Engineer: The target is a bacterial DUF3303 domain-containing protein: MYFMNICTWSPEDEKEVEKRRANWKWPKGVNVICEFIDLQGCRAINVIEADASGLIASRKSWIDVMLFETFPVHPFGASKDLLKK

The starting antibody Fv, with heavy (HC) and light (LC) chains each numbered sequentially, is: VH: EVQLVESGGGLVQPGGSLRLSCAASGFTFSDRDMNWVRQAPGKGLEWVGEIRNKANSYTTHYAESVKGRFTISRDDSKNSLYLQMNSLKTEDTAVYYCARVKGFSTPYYPAHYIFDPWGQGTTVTVSS VL: DIVMTQTPLSLSVTPGQPASISCKSSQSLEDEDGFNHLNWVLQKPGQSPQRLIYEASFLASGVPDRFSGSGSGTDFTLKISRVEAEDVGVYYCMQGLSLPTFGQGTKLEIK

Analyst: All structures and changes in binding discussed here are predicted, not measured.

Engineer: Is tyrosine in place of both HC Phe104 and LC Phe58 expected to increase affinity?

Analyst: No; a decrease is expected, so the starting design remains our reference. HC Phe104 rests against target Trp9, Ser10 and Leu67, and LC Phe58 against target Lys60 and Ser61. Each substitution adds a hydroxyl, which can be costly to bury, but the mutant has no reliable pose to show whether that happens.

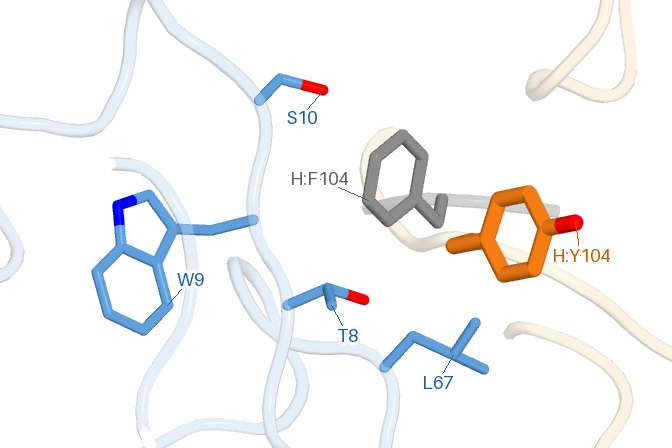
Tyrosine (orange) in place of HC Phe104 (gray), with target Thr8, Trp9, Ser10 and Leu67 in blue. Each close-up shows one of several predicted models, with close polar atoms joined by dashes; only those that persist from model to model count as bonds in the text.

Engineer: Which direction does binding move with asparagine in place of HC Arg32 and tyrosine in place of LC Phe35?

Analyst: Upward, by prediction, and this mutant becomes the reference. Asparagine gives up arginine's hydrogen bond to target Ser10 and salt bridges to target Glu12 and Asp13. The tyrosine still lies against target Ile56 and Lys60 but leaves Ile63. Elsewhere, LC Glu55 gains a salt bridge to target Lys60, and HC Lys102 trades target Glu16 for Glu12. Such rearrangements may offset the losses, though neither substitution can be credited alone.

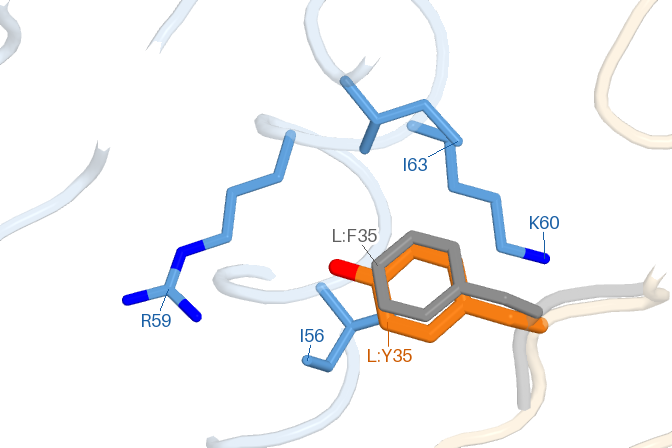
Tyrosine in place of LC Phe35, with target Ile56, Arg59, Lys60 and Ile63.

Engineer: Evaluate the effect of leucine in place of LC Asn36.

Analyst: Predicted affinity falls sharply, and the reference stands. LC Asn36 has no lasting contact with the target and the mutant cannot be placed with confidence, so contacts do not explain this. The asparagine may help shape its loop, CDR-L1.

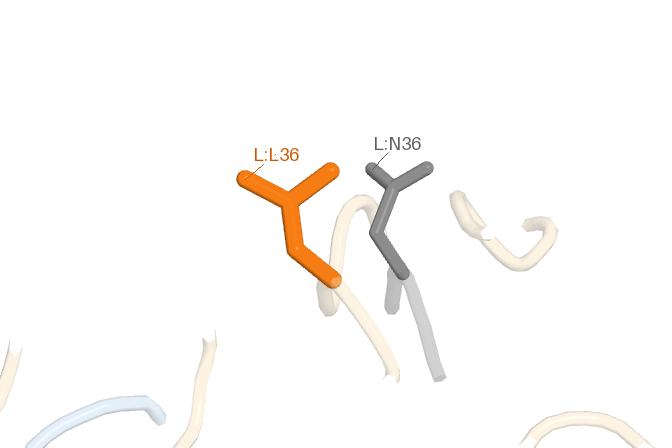
Leucine in place of LC Asn36, with no target residue near enough to draw.

Engineer: Is lysine in place of HC Asn32 expected to increase affinity?

Analyst: Yes, an increase is expected, making this the new reference. Where asparagine makes no steady contact, lysine reaches from CDR-H1 to hydrogen-bond with target Ser10 and form a salt bridge with target Glu12. HC Phe27 also settles against that glutamate, and HC Lys102 returns to target Glu16. A long, positive side chain appears to suit this acidic patch.

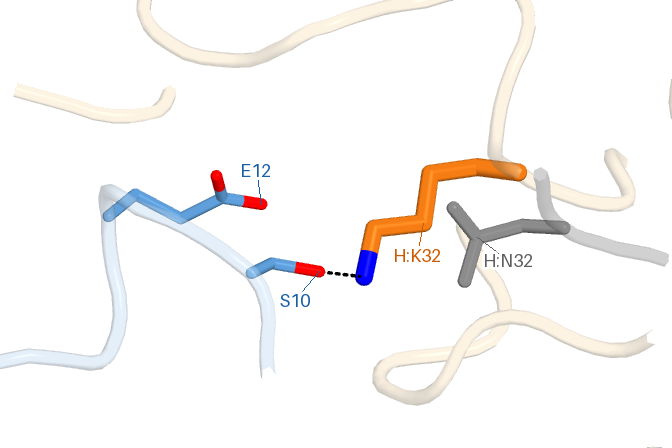
Lysine in place of HC Asn32, with target Ser10 and Glu12.

Engineer: Which direction does binding move with asparagine in place of HC Tyr109 and arginine in place of LC Tyr54?

Analyst: Steeply downward in the prediction, so neither is kept. HC Tyr109 covers target Leu67 and Phe68, while asparagine only grazes the latter. LC Tyr54, a framework residue, hydrogen-bonds to target Arg20, Asp64 and the Ser61 backbone, and lies against Ile63. Arginine gains a salt bridge to target Asp64 but loses Ile63 and brings positive charge near Arg20. Lost packing and repulsion could both contribute.

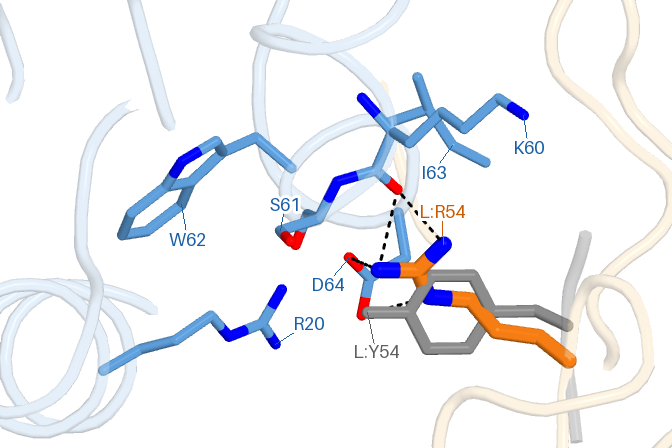
Arginine in place of LC Tyr54, with target Arg20, Lys60, Ser61, Ile63 and Asp64.

Engineer: Evaluate the effect of tyrosine in place of LC Phe58 on its own.

Analyst: No discernible effect on affinity is predicted, and phenylalanine stays. Either ring sits against target Lys60 and Ser61. This suggests that HC Tyr104 is the liability in the first mutant, although the background differs.

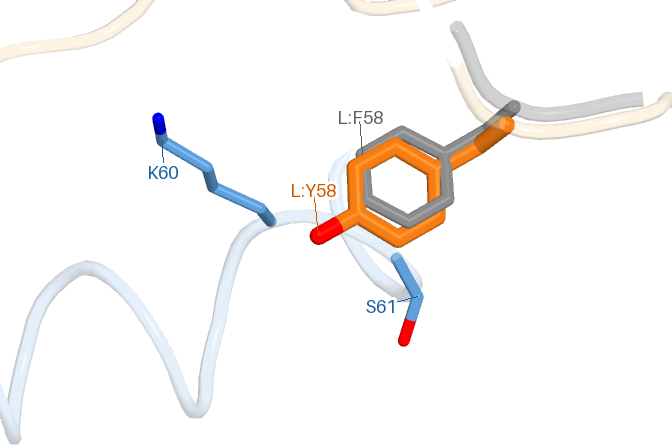
Tyrosine in place of LC Phe58, with target Lys60 and Ser61.

Engineer: Is threonine in place of LC Ser61 expected to increase affinity?

Analyst: No; no change is expected, and the reference holds. This CDR-L2 serine touches target Glu16, and threonine hydrogen-bonds to it. The new bond may simply replace one with water, for little net gain.

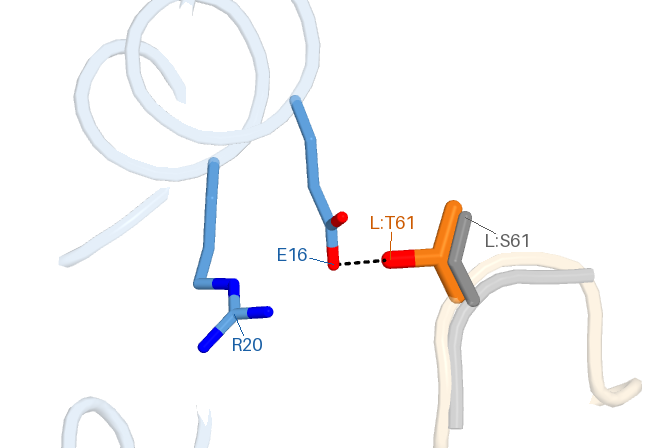
Threonine in place of LC Ser61, with target Glu16 and Arg20.

Engineer: Which direction does binding move with leucine in place of HC Lys32?

Analyst: Far downward, as modelled, so lysine stays. Leucine cannot make the hydrogen bond to target Ser10 or the salt bridge to target Glu12, and HC Lys102 loses its bridge to target Glu16. A nonpolar side chain seems poorly matched to this charged surface.

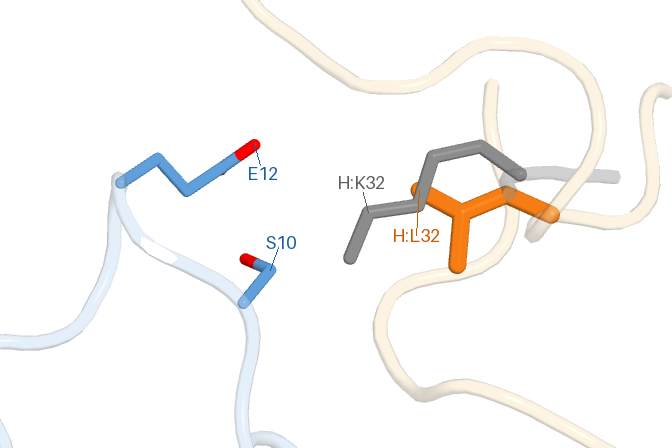
Leucine in place of HC Lys32, with target Ser10 and Glu12.

Engineer: Evaluate the effect of phenylalanine in place of HC Lys102 and tyrosine in place of HC Ser105.

Analyst: Computed affinity decreases greatly, and both are dropped. In CDR-H3, Lys102 forms salt bridges with target Asp13 and Glu16, while HC Ser105 has no steady partner. The mutant's placement is uncertain. Losing the charge is a plausible cause, but two added rings might also crowd the loop.

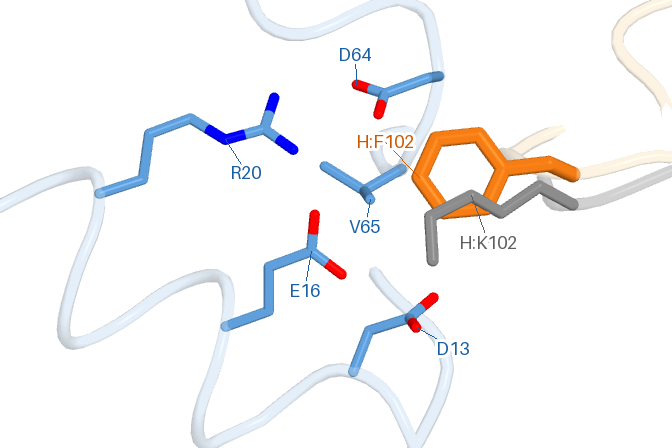
Phenylalanine in place of HC Lys102, overlaid on the reference pose, with target Asp13, Glu16, Arg20, Asp64 and Val65.

Engineer: Is isoleucine in place of HC Tyr109, with arginine in place of LC Ser61, expected to increase affinity?

Analyst: No; a large decrease is expected, leaving the reference unchanged. Isoleucine removes the ring lying on target Leu67 and Phe68, and arginine adds bulk and charge where serine meets target Glu16. Without a dependable pose, the cause stays open.

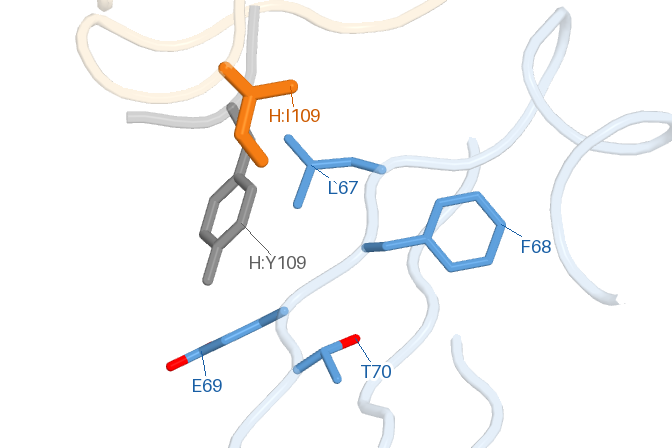
Isoleucine in place of HC Tyr109, overlaid on the reference pose, with target Leu67, Phe68, Glu69 and Thr70.

Engineer: Which direction does binding move with aspartate in place of HC Ser105 and valine in place of LC Phe58?

Analyst: Sharply downward, by prediction, so neither carries forward. No trustworthy pose emerges. Valine may cover target Lys60 and Ser61 less well than a ring, and aspartate adds negative charge to a loop that faces acidic target residues, but both explanations are inferences.

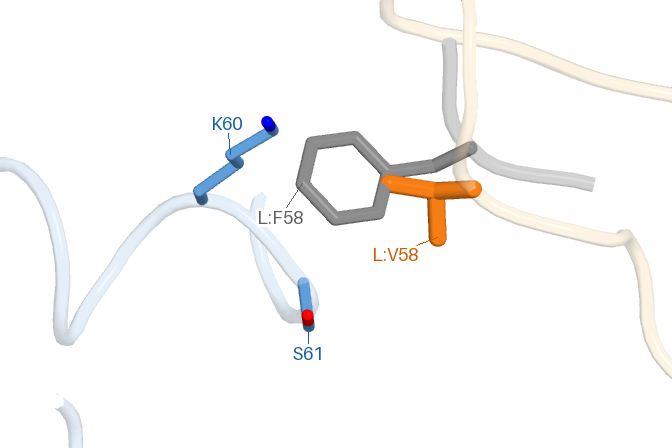
Valine in place of LC Phe58, with target Lys60 and Ser61.

Engineer: Evaluate the effect of serine in place of HC Gly26 and lysine in place of HC Arg100.

Analyst: Predicted affinity drops steeply, and the reference stands. HC position 26 only brushes target Glu12 either way. HC Arg100 forms a salt bridge with that glutamate, which lysine scarcely reaches. Arginine's length and broad charged group probably matter, though the serine could contribute.

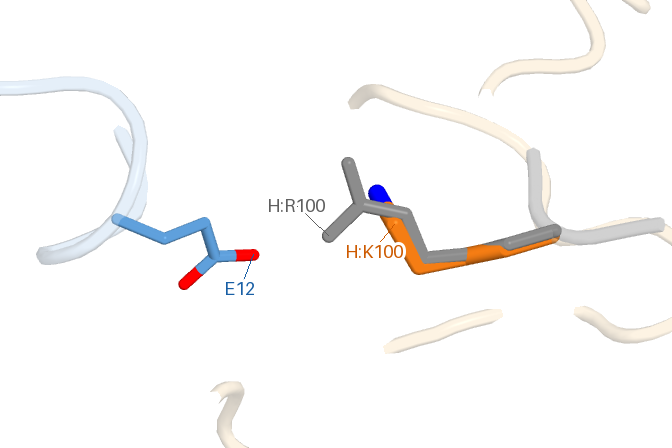
Lysine in place of HC Arg100, with target Glu12.

Engineer: Is alanine in place of HC Gly26, with proline in place of HC Phe104, expected to increase affinity?

Analyst: Yes, an increase is expected, and both enter the reference. Alanine, like glycine, hardly meets target Glu12. Proline exchanges phenylalanine's contacts with target Thr8, Trp9 and Ser10 for Met66, while keeping Leu67. Both substitutions restrict the backbone and may steady their loops, but their contributions cannot be separated.

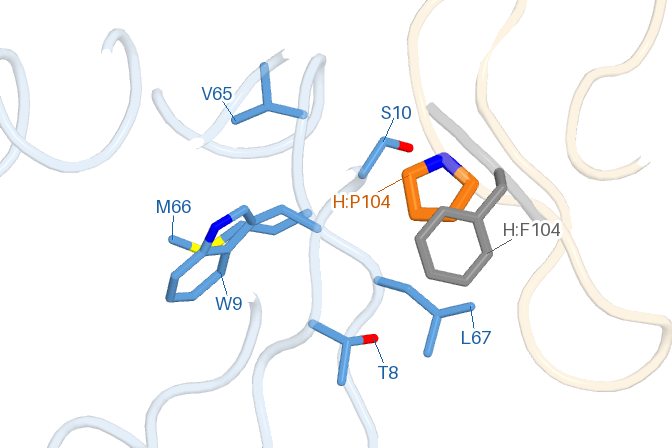
Proline in place of HC Phe104, with target Thr8, Trp9, Ser10, Val65, Met66 and Leu67.

Engineer: Which direction does binding move with phenylalanine in place of HC Tyr109 and asparagine in place of LC Phe58?

Analyst: Downward in the prediction, so the reference holds. Phenylalanine keeps target Leu67 and Phe68 but trades Glu69 for Ile63. Asparagine hydrogen-bonds to the backbone of target Lys60 instead of packing against that residue, and HC Pro104 loses target Met66. The new bond may not repay the lost packing.

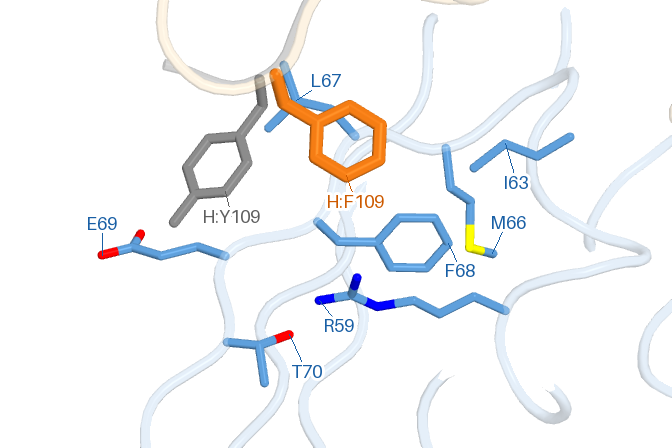
Phenylalanine in place of HC Tyr109, with target Ile63, Met66, Leu67, Phe68 and Glu69.

Engineer: Evaluate the effect of lysine in place of HC Ile114.

Analyst: Modelled affinity decreases greatly, so isoleucine stays. It sits against target Ile63 and Asp64. The mutant's pose is unresolved, but the position seems to need nonpolar packing despite the nearby acid.

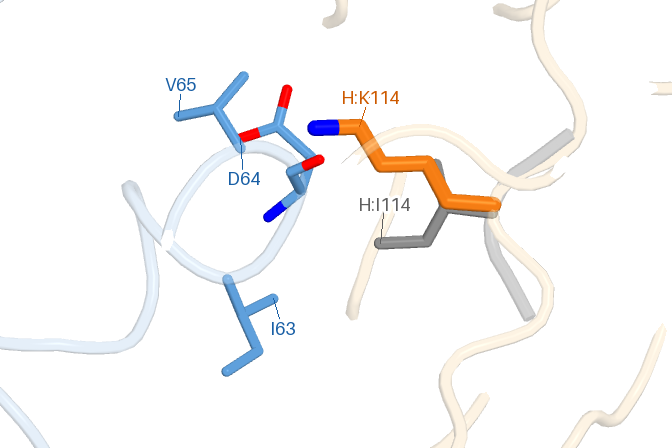
Lysine in place of HC Ile114, overlaid on the reference pose, with target Ile63, Asp64 and Val65.

Engineer: Which design comes out best overall?

Analyst: The reference carrying HC Ala26, Lys32 and Pro104 with LC Tyr35. It is predicted to bind far better than the start, with moderate confidence in its interface: VH: EVQLVESGGGLVQPGGSLRLSCAASAFTFSDKDMNWVRQAPGKGLEWVGEIRNKANSYTTHYAESVKGRFTISRDDSKNSLYLQMNSLKTEDTAVYYCARVKGPSTPYYPAHYIFDPWGQGTTVTVSS VL: DIVMTQTPLSLSVTPGQPASISCKSSQSLEDEDGYNHLNWVLQKPGQSPQRLIYEASFLASGVPDRFSGSGSGTDFTLKISRVEAEDVGVYYCMQGLSLPTFGQGTKLEIK

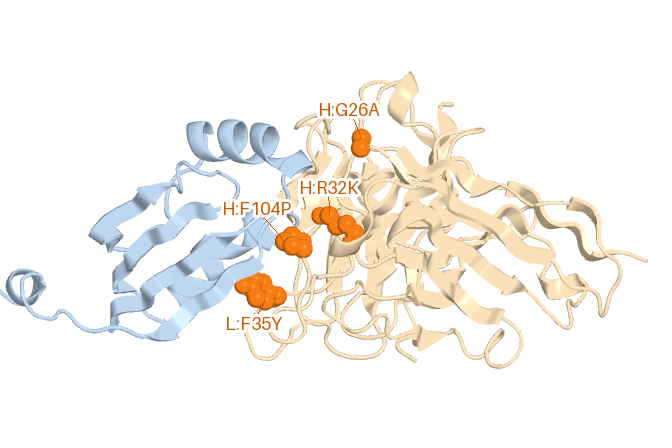
The final complex, with the target pale blue, the binder pale orange and side chains that differ from the start as orange spheres.

Engineer: What does this target want from a binder?

Analyst: The predictions favor positive side chains facing target Glu12, Asp13 and Glu16: lysine at HC 32 and, on evidence from paired substitutions, arginine at HC 100 and lysine at HC 102. They favor nonpolar packing by HC Ile114 on target Ile63, and appear to favor HC Pro104 and Tyr109 along target Met66 to Glu69. Around target Lys60 to Asp64, the preferred design has aromatic rings at LC 35, 54 and 58, with phenylalanine or tyrosine serving equally at 58.

They disfavor leucine at HC 32 or LC 36 and lysine at HC 114. Less certainly, they argue against tyrosine at HC 104, added positive charge beside target Arg20, and removing the rings at HC 109 or LC 58.